# Minibinder design against a YbjN domain-containing protein

The target is a YbjN domain-containing protein from Pasteurellaceae.

Target sequence: MSSSYEEVFDEFTDRQLVSILEEADYENVRIVKRGLIAFTRDGMNYLISNGYDDGSIEIFMAFSDIDISFKEMNEWNCEKRFVTVYKNDDGKVCLKMSLESGMTEAYLLKSINRFITVQKIFSLSRLGGLASLLKMFK

Starting binder: SRKSNIKFPDLSPKSQKLAIRALKKMMKIAKRKGNKELYELAKYTKENPDDKDFGKNFDDVMDLLDDKDMVELLNYLKQ

Predicted complex (target, then binder):
Amino acid sequence: MSSSYEEVFDEFTDRQLVSILEEADYENVRIVKRGLIAFTRDGMNYLISNGYDDGSIEIFMAFSDIDISFKEMNEWNCEKRFVTVYKNDDGKVCLKMSLESGMTEAYLLKSINRFITVQKIFSLSRLGGLASLLKMFK
Amino acid sequence: SRKSNIKFPDLSPKSQKLAIRALKKMMKIAKRKGNKELYELAKYTKENPDDKDFGKNFDDVMDLLDDKDMVELLNYLKQ
């Protein structure tokens, strides 16, 4: 016997994702458009892309201004688990995590927390340790 | 990564408290792991807030943390 918290879902609806995030006390949770959910935590903006074709989930964030070379991004991607760094079409540095379909709500929430934690480590490595801490805990 | 030019006396009281809390926690992490270099640098930085290089010293301390230690520090500071 399992609770809904332990149920494995092949896919989530957008409304289901909103409900999960709101119940976990994420802020400003909203559907931006079909398949794209926004939320905030600790003053940072995040996006979840809900995969209609395959049930996958992607978690994203973008920096407005960050100094990193392609070589440094490649080194991150080679050395770090879970989260990749890249530049989007607008030239902004972004972080992404992709999740295969077939997960519990608990696993989804754990993965979102992992993404945010790794993002904070990335921010510290790029912005100077003290400066980054001051921004994070302002 | 870029080294900070932040001076401790220029920080607000809240930011000063945060910086000291971080240094104390890094000292605890260092003691637990037997990392003498981390411990001594964090201790020096905490005890010399008027050093003109305070921000750079702080960042040198953080550069000695591995990823797991960094996660532990961040979780501590959110309390």
């Amino acid at each position: 016997m399992s609770s809904s918290y332990e149920e494995v879902f092949d896919e989530f609806t957008d409304r289901q994702l909103v409900s999960i995030l709101e119940e976990a006390d994420y802020e400003n949770v909203r559907i931006v458009k079909r398949g794209l959910i926004a939320f905030t935590r600790d003053g940072m903006n995040y996006l979840i892309s809900n995969g209609y074709d395959d049930g996958s989930i992607e978690i994203f964030m973008a920096f407005s201004d960050i100094d990193i070379s392609f070589k440094e991004m490649n080194e991150w991607n080679c050395e770090k688990r879970f989260v990749t760094v890249y530049k989007n079409d607008d030239g902004k540095v972004c972080l992404k995590m992709s999740l295969e379909s077939g997960m519990t709500e608990a696993y989804l929430l754990k993965s979102i927390n992992r993404f945010i934690t790794v993002q904070k480590i990335f921010s510290l490595s790029r912005l100077g340790g003290l400066a980054s801490l001051l921004k994070m805990f302002k | 990564s870029r080294k900070s030019n932040i001076k401790f006396p220029d920080l607000s009281p809240k930011s000063q408290k945060l910086a000291i809390r971080a240094l104390k926690k890094m000292m605890k992490i260092a003691k637990r792991k037997g990392n003498k270099e981390l411990y001594e640098l964090a201790k020096y930085t905490k005890e010399n807030p008027d050093d003109k290089d305070f921000g750079k010293n702080f960042d040198d301390v953080m550069d000695l943390l591995d990823d797991k230690d960094m996660v532990e520090l961040l979780n501590y500071l959110k309390q």

All structures and binding outcomes described here are computed predictions, not measurements.

## Trial 1: Phe58→Val and Asp59→Ile

In binder helix 3, Phe58 rests against target Leu130 and Leu133, while Asp59 touches target Gly128 and hydrogen-bonds to the backbone of Gly129 and Leu130. With valine and isoleucine in their places, the design scores far below the start, which remains the running best. No reliable binding mode emerges. Valine probably leaves a gap and the isoleucine side chain cannot hydrogen-bond, so either change could be responsible.

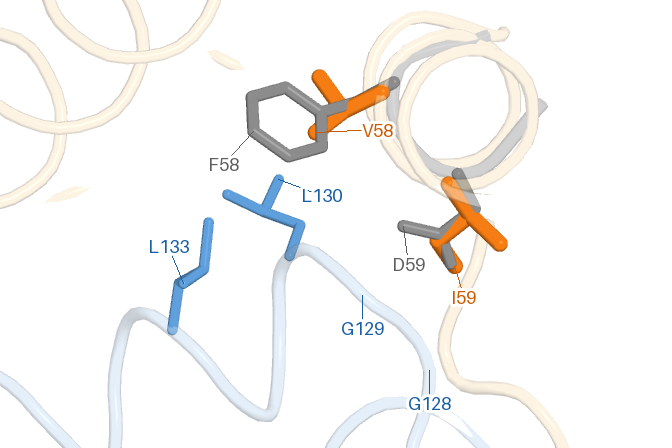
Phe58→Val and Asp59→Ile overlaid on the earlier pose, with old side chains in gray, new ones in orange, and target Gly128, Gly129, Leu130 and Leu133 in blue. Throughout, dashed lines are the polar contacts of just the one model drawn; some don't hold up in repeat predictions, and the text doesn't count them.

## Trial 2: Asp59→Ser and Leu74→Glu

The binder's backbone-binding Asp59 becomes serine, and Leu74, which lies against target Leu124 and Phe137 from helix 4, becomes glutamate. Computed binding drops sharply, and the binder's placement is uncertain. Burying a carboxylate among hydrophobic residues is likely costly, and serine may be too short to reach the target backbone.

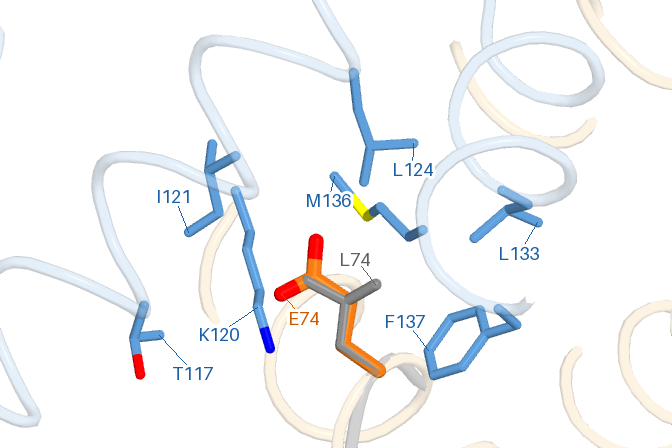
Leu74→Glu overlaid on the earlier pose, near target Lys120, Leu124 and Phe137.

## Trial 3: Met62→Tyr and Lys78→Val

Met62, in binder helix 3, contacts target Leu124, Gly129 and Leu133. Lys78, in binder helix 4, forms a salt bridge with target Asp42, leans on Phe137 and sits near the like-charged Lys120. The variant scores below the running best. Its contacts cannot be read reliably, but a rigid tyrosine may fit poorly, and valine lacks lysine's reach and charge.

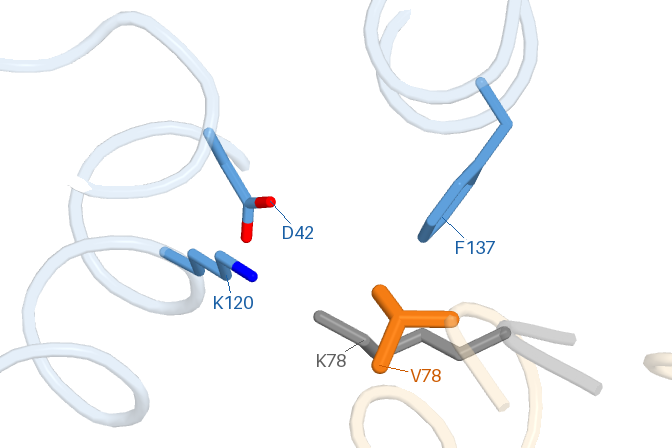
Lys78→Val with target Asp42, Lys120 and Phe137.

## Trial 4: Tyr44→Phe and Asp66→Thr

Neither Tyr44, in binder helix 2, nor Asp66, in a binder loop, makes lasting contact with the target. Computed binding is essentially unchanged, and the starting design is kept. The new residues also stay off the interface, which probably explains the tolerance.

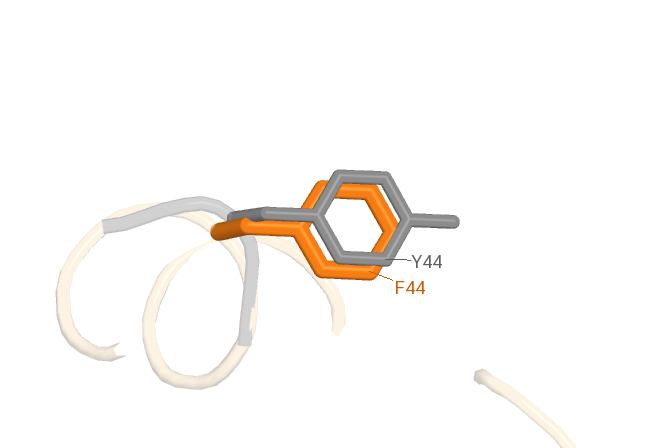
Tyr44→Phe, with no target residue near enough to show.

## Trial 5: Arg21→Lys, Ala30→Gly and Met62→Leu

Arg21 and Ala30, in binder helix 1, have no stable target partners, whereas Met62 meets target Leu124, Gly129 and Leu133. This combination scores far above the start and becomes the running best.

Binder Lys21 and Gly30 remain off the interface, and Leu62 touches only target Gly129. Binder Asp59 shifts its packing from target Gly128 to Gly129, and binder Lys78 loses its salt bridge to target Asp42. These contacts do not explain the gain, and no single change can be credited.

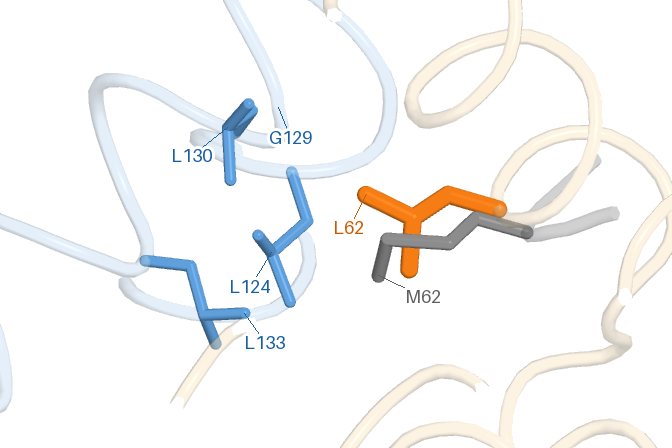
Met62→Leu with target Leu124, Gly129, Leu130 and Leu133.

## Trial 6: Phe54→Val, Leu74→Gln and Leu77→Val

From helix 3, binder Phe54 touches target Leu130. From helix 4, binder Leu74 meets target Lys120, Leu124 and Phe137, and binder Leu77 meets target Leu133 and Phe137. Computed binding falls steeply, leaving no dependable model of the complex. Shrinking two hydrophobic side chains and making another polar probably removes too much nonpolar packing.

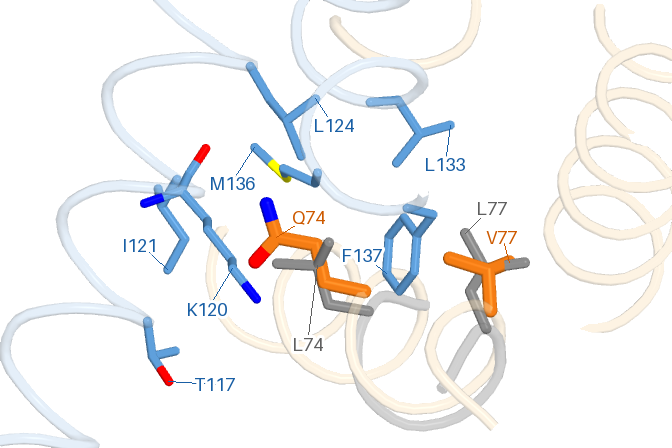
Leu74→Gln and Leu77→Val overlaid on the earlier pose, near target Leu124, Leu133 and Phe137.

## Trial 7: Ser1→Phe and Lys14→Gly

The binder's N-terminal Ser1 grazes target Leu124 and Arg126, and its Lys14, in helix 1, brushes target Phe137 and Lys138. The pair scores far below the running best, with no trustworthy placement. Such light contacts hardly account for the loss. Glycine may destabilize helix 1, or phenylalanine may crowd the edge of the interface.

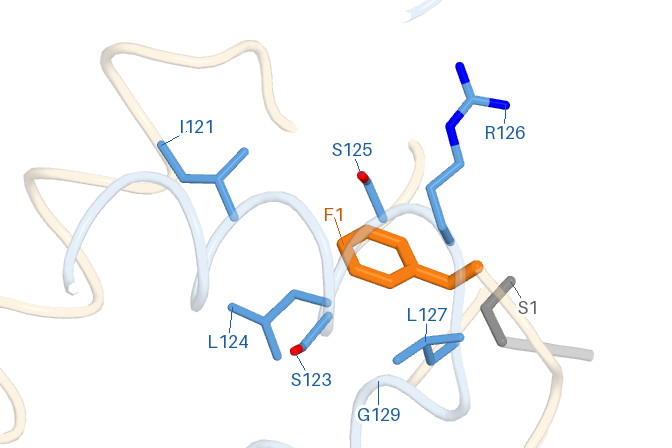
Ser1→Phe overlaid on the earlier pose, near target Leu124, Ser125 and Arg126.

## Trial 8: Ser15→Glu, Asp67→Leu and Leu74→Met

Ser15, in binder helix 1, only just reaches target Leu134. In helix 4, binder Asp67 pairs with target Lys80 and touches Ile121, while binder Leu74 sits among target Lys120, Leu124 and Phe137. Computed binding goes down by a wide margin, and the bound arrangement is unresolved. Losing the salt bridge is a plausible cause, as is a new charge beside target Leu134 or a poorer fit by methionine.

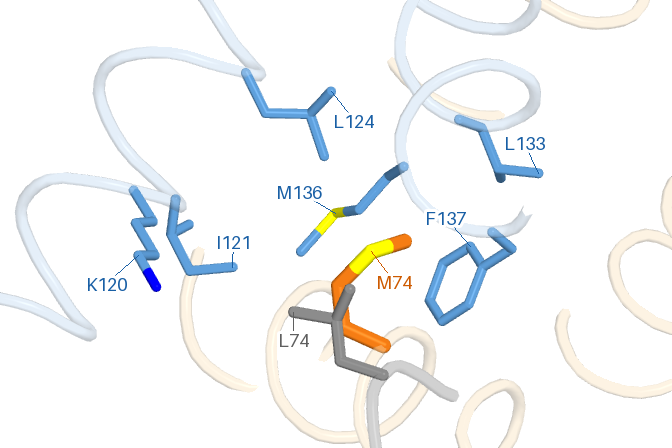
Leu74→Met with target Lys120, Ile121, Leu124 and Phe137.

## Trial 9: Lys3→Arg, Lys14→Glu and Asp59→Tyr

Binder Lys3, in the N-terminal loop, has no regular partner. Binder Lys14 skims target Phe137 and Lys138, and binder Asp59 holds the backbone of target Gly129 and Leu130. The result scores far below the running best and cannot be placed with confidence. Tyrosine probably cannot reproduce aspartate's compact hydrogen bonding, though the charge reversal at binder position 14 may also matter.

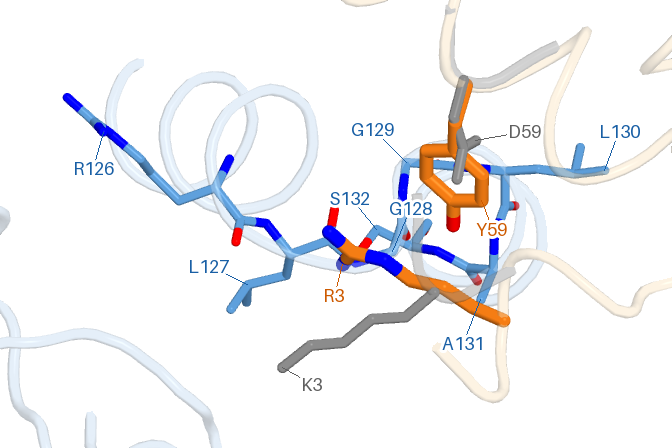
Asp59→Tyr and Lys3→Arg overlaid on the earlier pose, along target Arg126 to Ser132.

## Trial 10: Pro13→Lys and Leu64→Tyr

Pro13, in binder helix 1, and Leu64, in binder helix 3, both lack consistent target contacts. Computed binding goes down heavily. Neither new residue engages the target, and binder Lys78 regains its salt bridge to target Asp42, so the contacts do not explain the fall. One possibility is that proline helps define the start of helix 1.

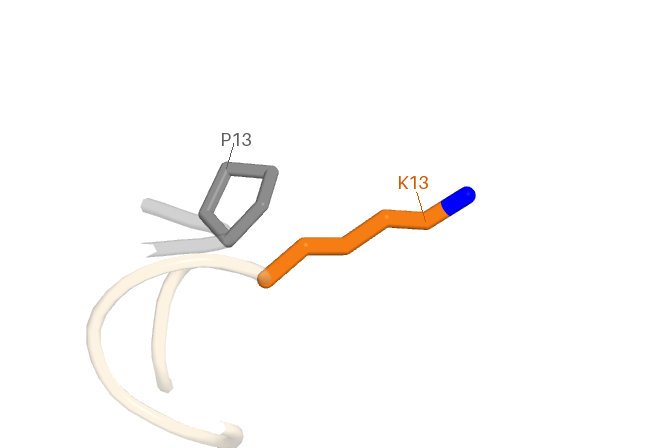
Pro13→Lys, with no target residue close enough to draw.

## Trial 11: Asp59→Thr, Leu77→Pro and Lys78→Arg

Binder Asp59 hydrogen-bonds to target Gly129 and Leu130, binder Leu77 covers target Leu133 and Phe137, and binder Lys78 lies on target Phe137 near Lys120. The variant scores far below the running best, and no convincing complex is predicted. Proline likely disrupts the end of helix 4 while removing leucine's packing, and threonine may be a poor substitute for the carboxylate.

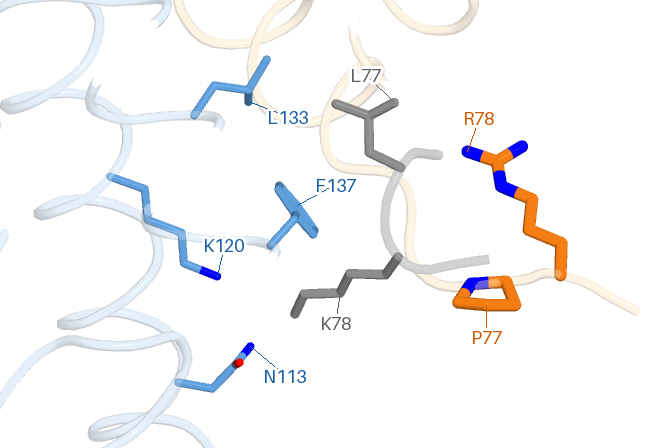
Leu77→Pro and Lys78→Arg overlaid on the earlier pose, near target Lys120, Leu133 and Phe137.

## Trial 12: Ser15→Gln and Leu64→Tyr

Binder Ser15 makes only glancing contact with target Leu134, and binder Leu64 is off the interface. Computed binding goes up, and both changes enter the running best.

Gln15 now rests against target Leu134, while Tyr64 has no stable partner. Binder Arg2 gains a salt bridge with target Glu72, and binder Lys14 a hydrogen bond to the backbone of target Lys138, although binder Met70 loses contact with target Leu124. Glutamine's longer reach is a plausible reason, but it is not tested alone. Since tyrosine is accepted here, Pro13→Lys is the likelier cause of the loss in trial 10.

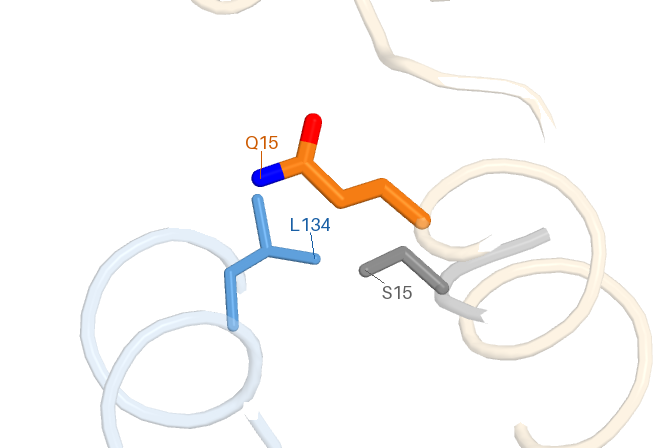
Ser15→Gln with target Leu134.

## Trial 13: Arg2→Val and Asp67→Glu

Binder Arg2, in the N-terminal loop, pairs with target Glu72 and hydrogen-bonds to the backbone of target Asp67. The binder's own Asp67 pairs with target Lys80 and touches Ile121. This design scores far below the running best.

Val2 lies against target Arg126 and Gly128 instead, and Glu67 keeps only target Ile121. The loss of both salt bridges probably drives the drop. Glutamate retains the charge without retaining the pairing, which suggests that side-chain length matters here.

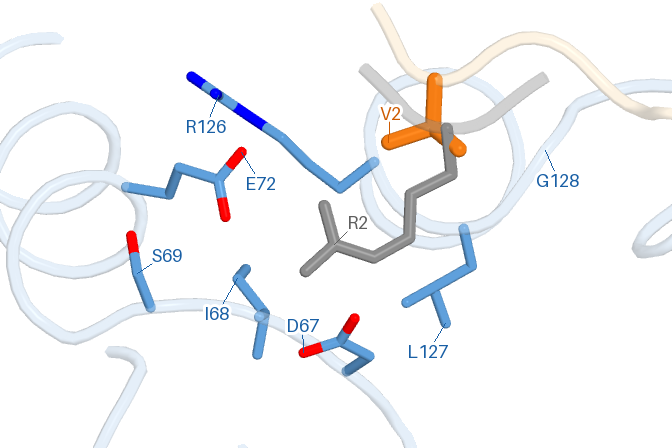
Arg2→Val with target Asp67, Glu72, Arg126 and Gly128.

## Trial 14: Asp50→Tyr and Leu62→Met

Asp50 is in a binder loop with no persistent target contact. Binder Leu62, which touches only target Gly129, returns to its original methionine. The variant scores above the running best and replaces it.

Tyr50 stays off the interface. Met62 reaches target Leu124 as well as Gly129, and binder Met70 regains target Leu124, while binder Asp59 stops packing against target Gly129. Better coverage of Leu124 may explain the gain, though Tyr50 could contribute indirectly. The result also cautions against crediting leucine for trial 5.

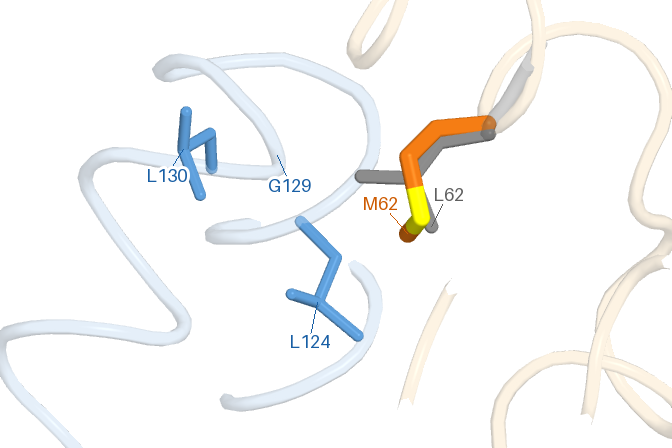
Leu62→Met with target Leu124, Gly129 and Leu130.

## Trial 15: Asp67→Asn and Lys78→Leu

Both changes remove a charge from helix 4. Binder Asp67 bridges to target Lys80 and touches Ile121, and binder Lys78 lies on target Phe137 close to Lys120. Computed binding plunges, and the binder has no well-defined position. Asparagine cannot form the salt bridge, which may outweigh any relief of repulsion near target Lys120, but leucine could also be at fault.

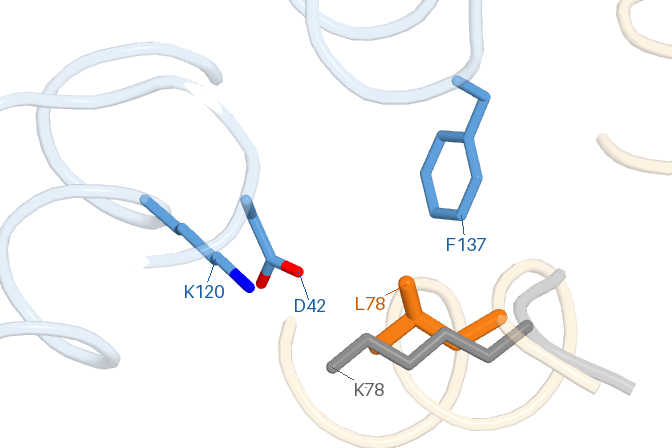
Lys78→Leu overlaid on the earlier pose, near target Asp42, Lys120 and Phe137.

## Trial 16: Asn35→Asp, Tyr64→Gly and Met70→Leu

The binder's loop residue Asn35 and helical Tyr64 have no steady partners, while its Met70, in helix 4, spans target Ile121, Leu124 and Ser125. Together the changes score far below the running best.

Asp35 and Gly64 stay off the interface, and Leu70 retains only target Ile121. Binder Arg2 loses target Leu127, although binder Met62 and Val71 pick up target Leu133 and Thr117, respectively. Branched leucine seems to lack methionine's reach, and glycine may weaken helix 3.

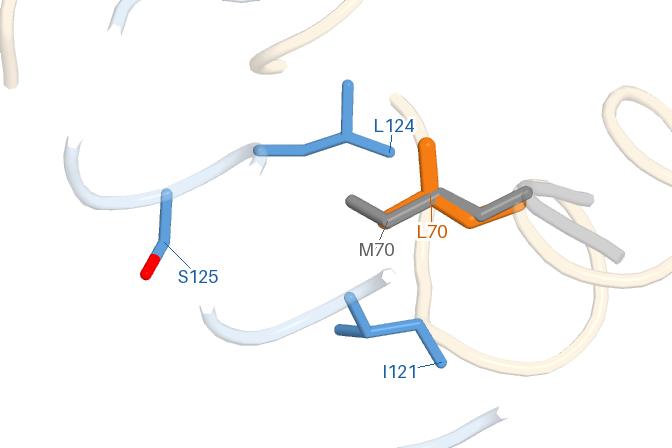
Met70→Leu with target Ile121, Leu124 and Ser125.

## Trial 17: Tyr64→Leu, Met70→Leu and Tyr76→His

Binder Met70, which contacts target Ile121, Leu124 and Ser125, now changes alongside Tyr64 and Tyr76, noncontacting residues of binder helices 3 and 4. Computed binding goes down sharply.

Leu64 and His76 make no lasting contacts, and Leu70 merely grazes target Ile121 and Leu124. Again binder Met62 gains target Leu133 and binder Arg2 loses target Leu127. The repeated pattern points to a need for methionine at position 70, although both trials also remove Tyr64.

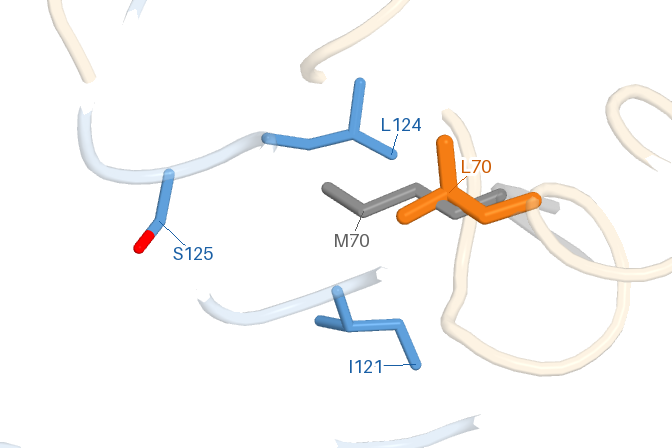
Met70→Leu in this variant, beside target Ile121, Leu124 and Ser125.

## The final design

The best design overall comes from trial 14. It carries Ser15→Gln, Arg21→Lys, Ala30→Gly, Asp50→Tyr and Leu64→Tyr, with Met62 restored. It scores far above the start, and its interface is predicted with confidence.

Final binder: SRKSNIKFPDLSPKQQKLAIKALKKMMKIGKRKGNKELYELAKYTKENPYDKDFGKNFDDVMDYLDDKDMVELLNYLKQ

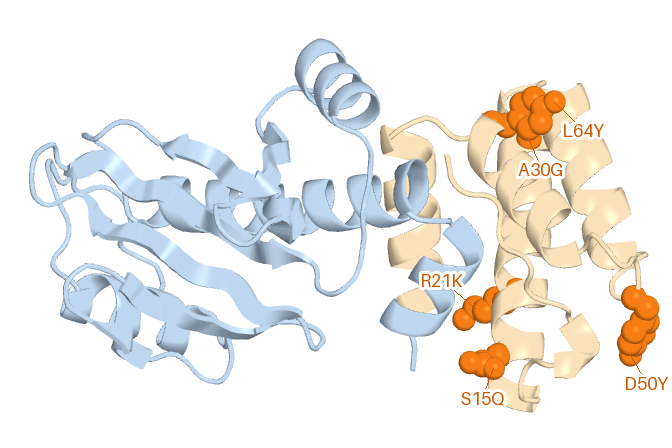
The final complex, with the target in pale blue, the binder in pale orange and side chains that differ from the start as orange spheres.

## What this target wants from a binder

The predictions favor broad hydrophobic coverage of the target from Ile121 to Phe137. Binder Ile6, Phe54 and Phe58 gather around target Leu130, and binder Leu11, Gln15 and Leu18 around target Leu134. Binder Leu74 and Leu77 cover target Phe137, while long, flexible methionines at binder positions 62 and 70 reach target Leu124 better than leucine does.

Around this patch, the models favor closely fitted polar groups: binder Asp59 for the backbone of target Gly129 and Leu130, binder Asp67 for target Lys80, binder Arg2 for target Glu72, and binder Lys14 for the backbone of target Lys138. A salt bridge to target Asp42 appears dispensable, although every variant that replaces binder Lys78 scores lower.

The predictions argue against shrinking the binder's hydrophobic contact residues, making them polar, or replacing Asp59 or Asp67 even with similar side chains. Removing Pro13 or putting proline into helix 4 also looks risky. Because every trial combines changes, these preferences for individual positions remain inferences.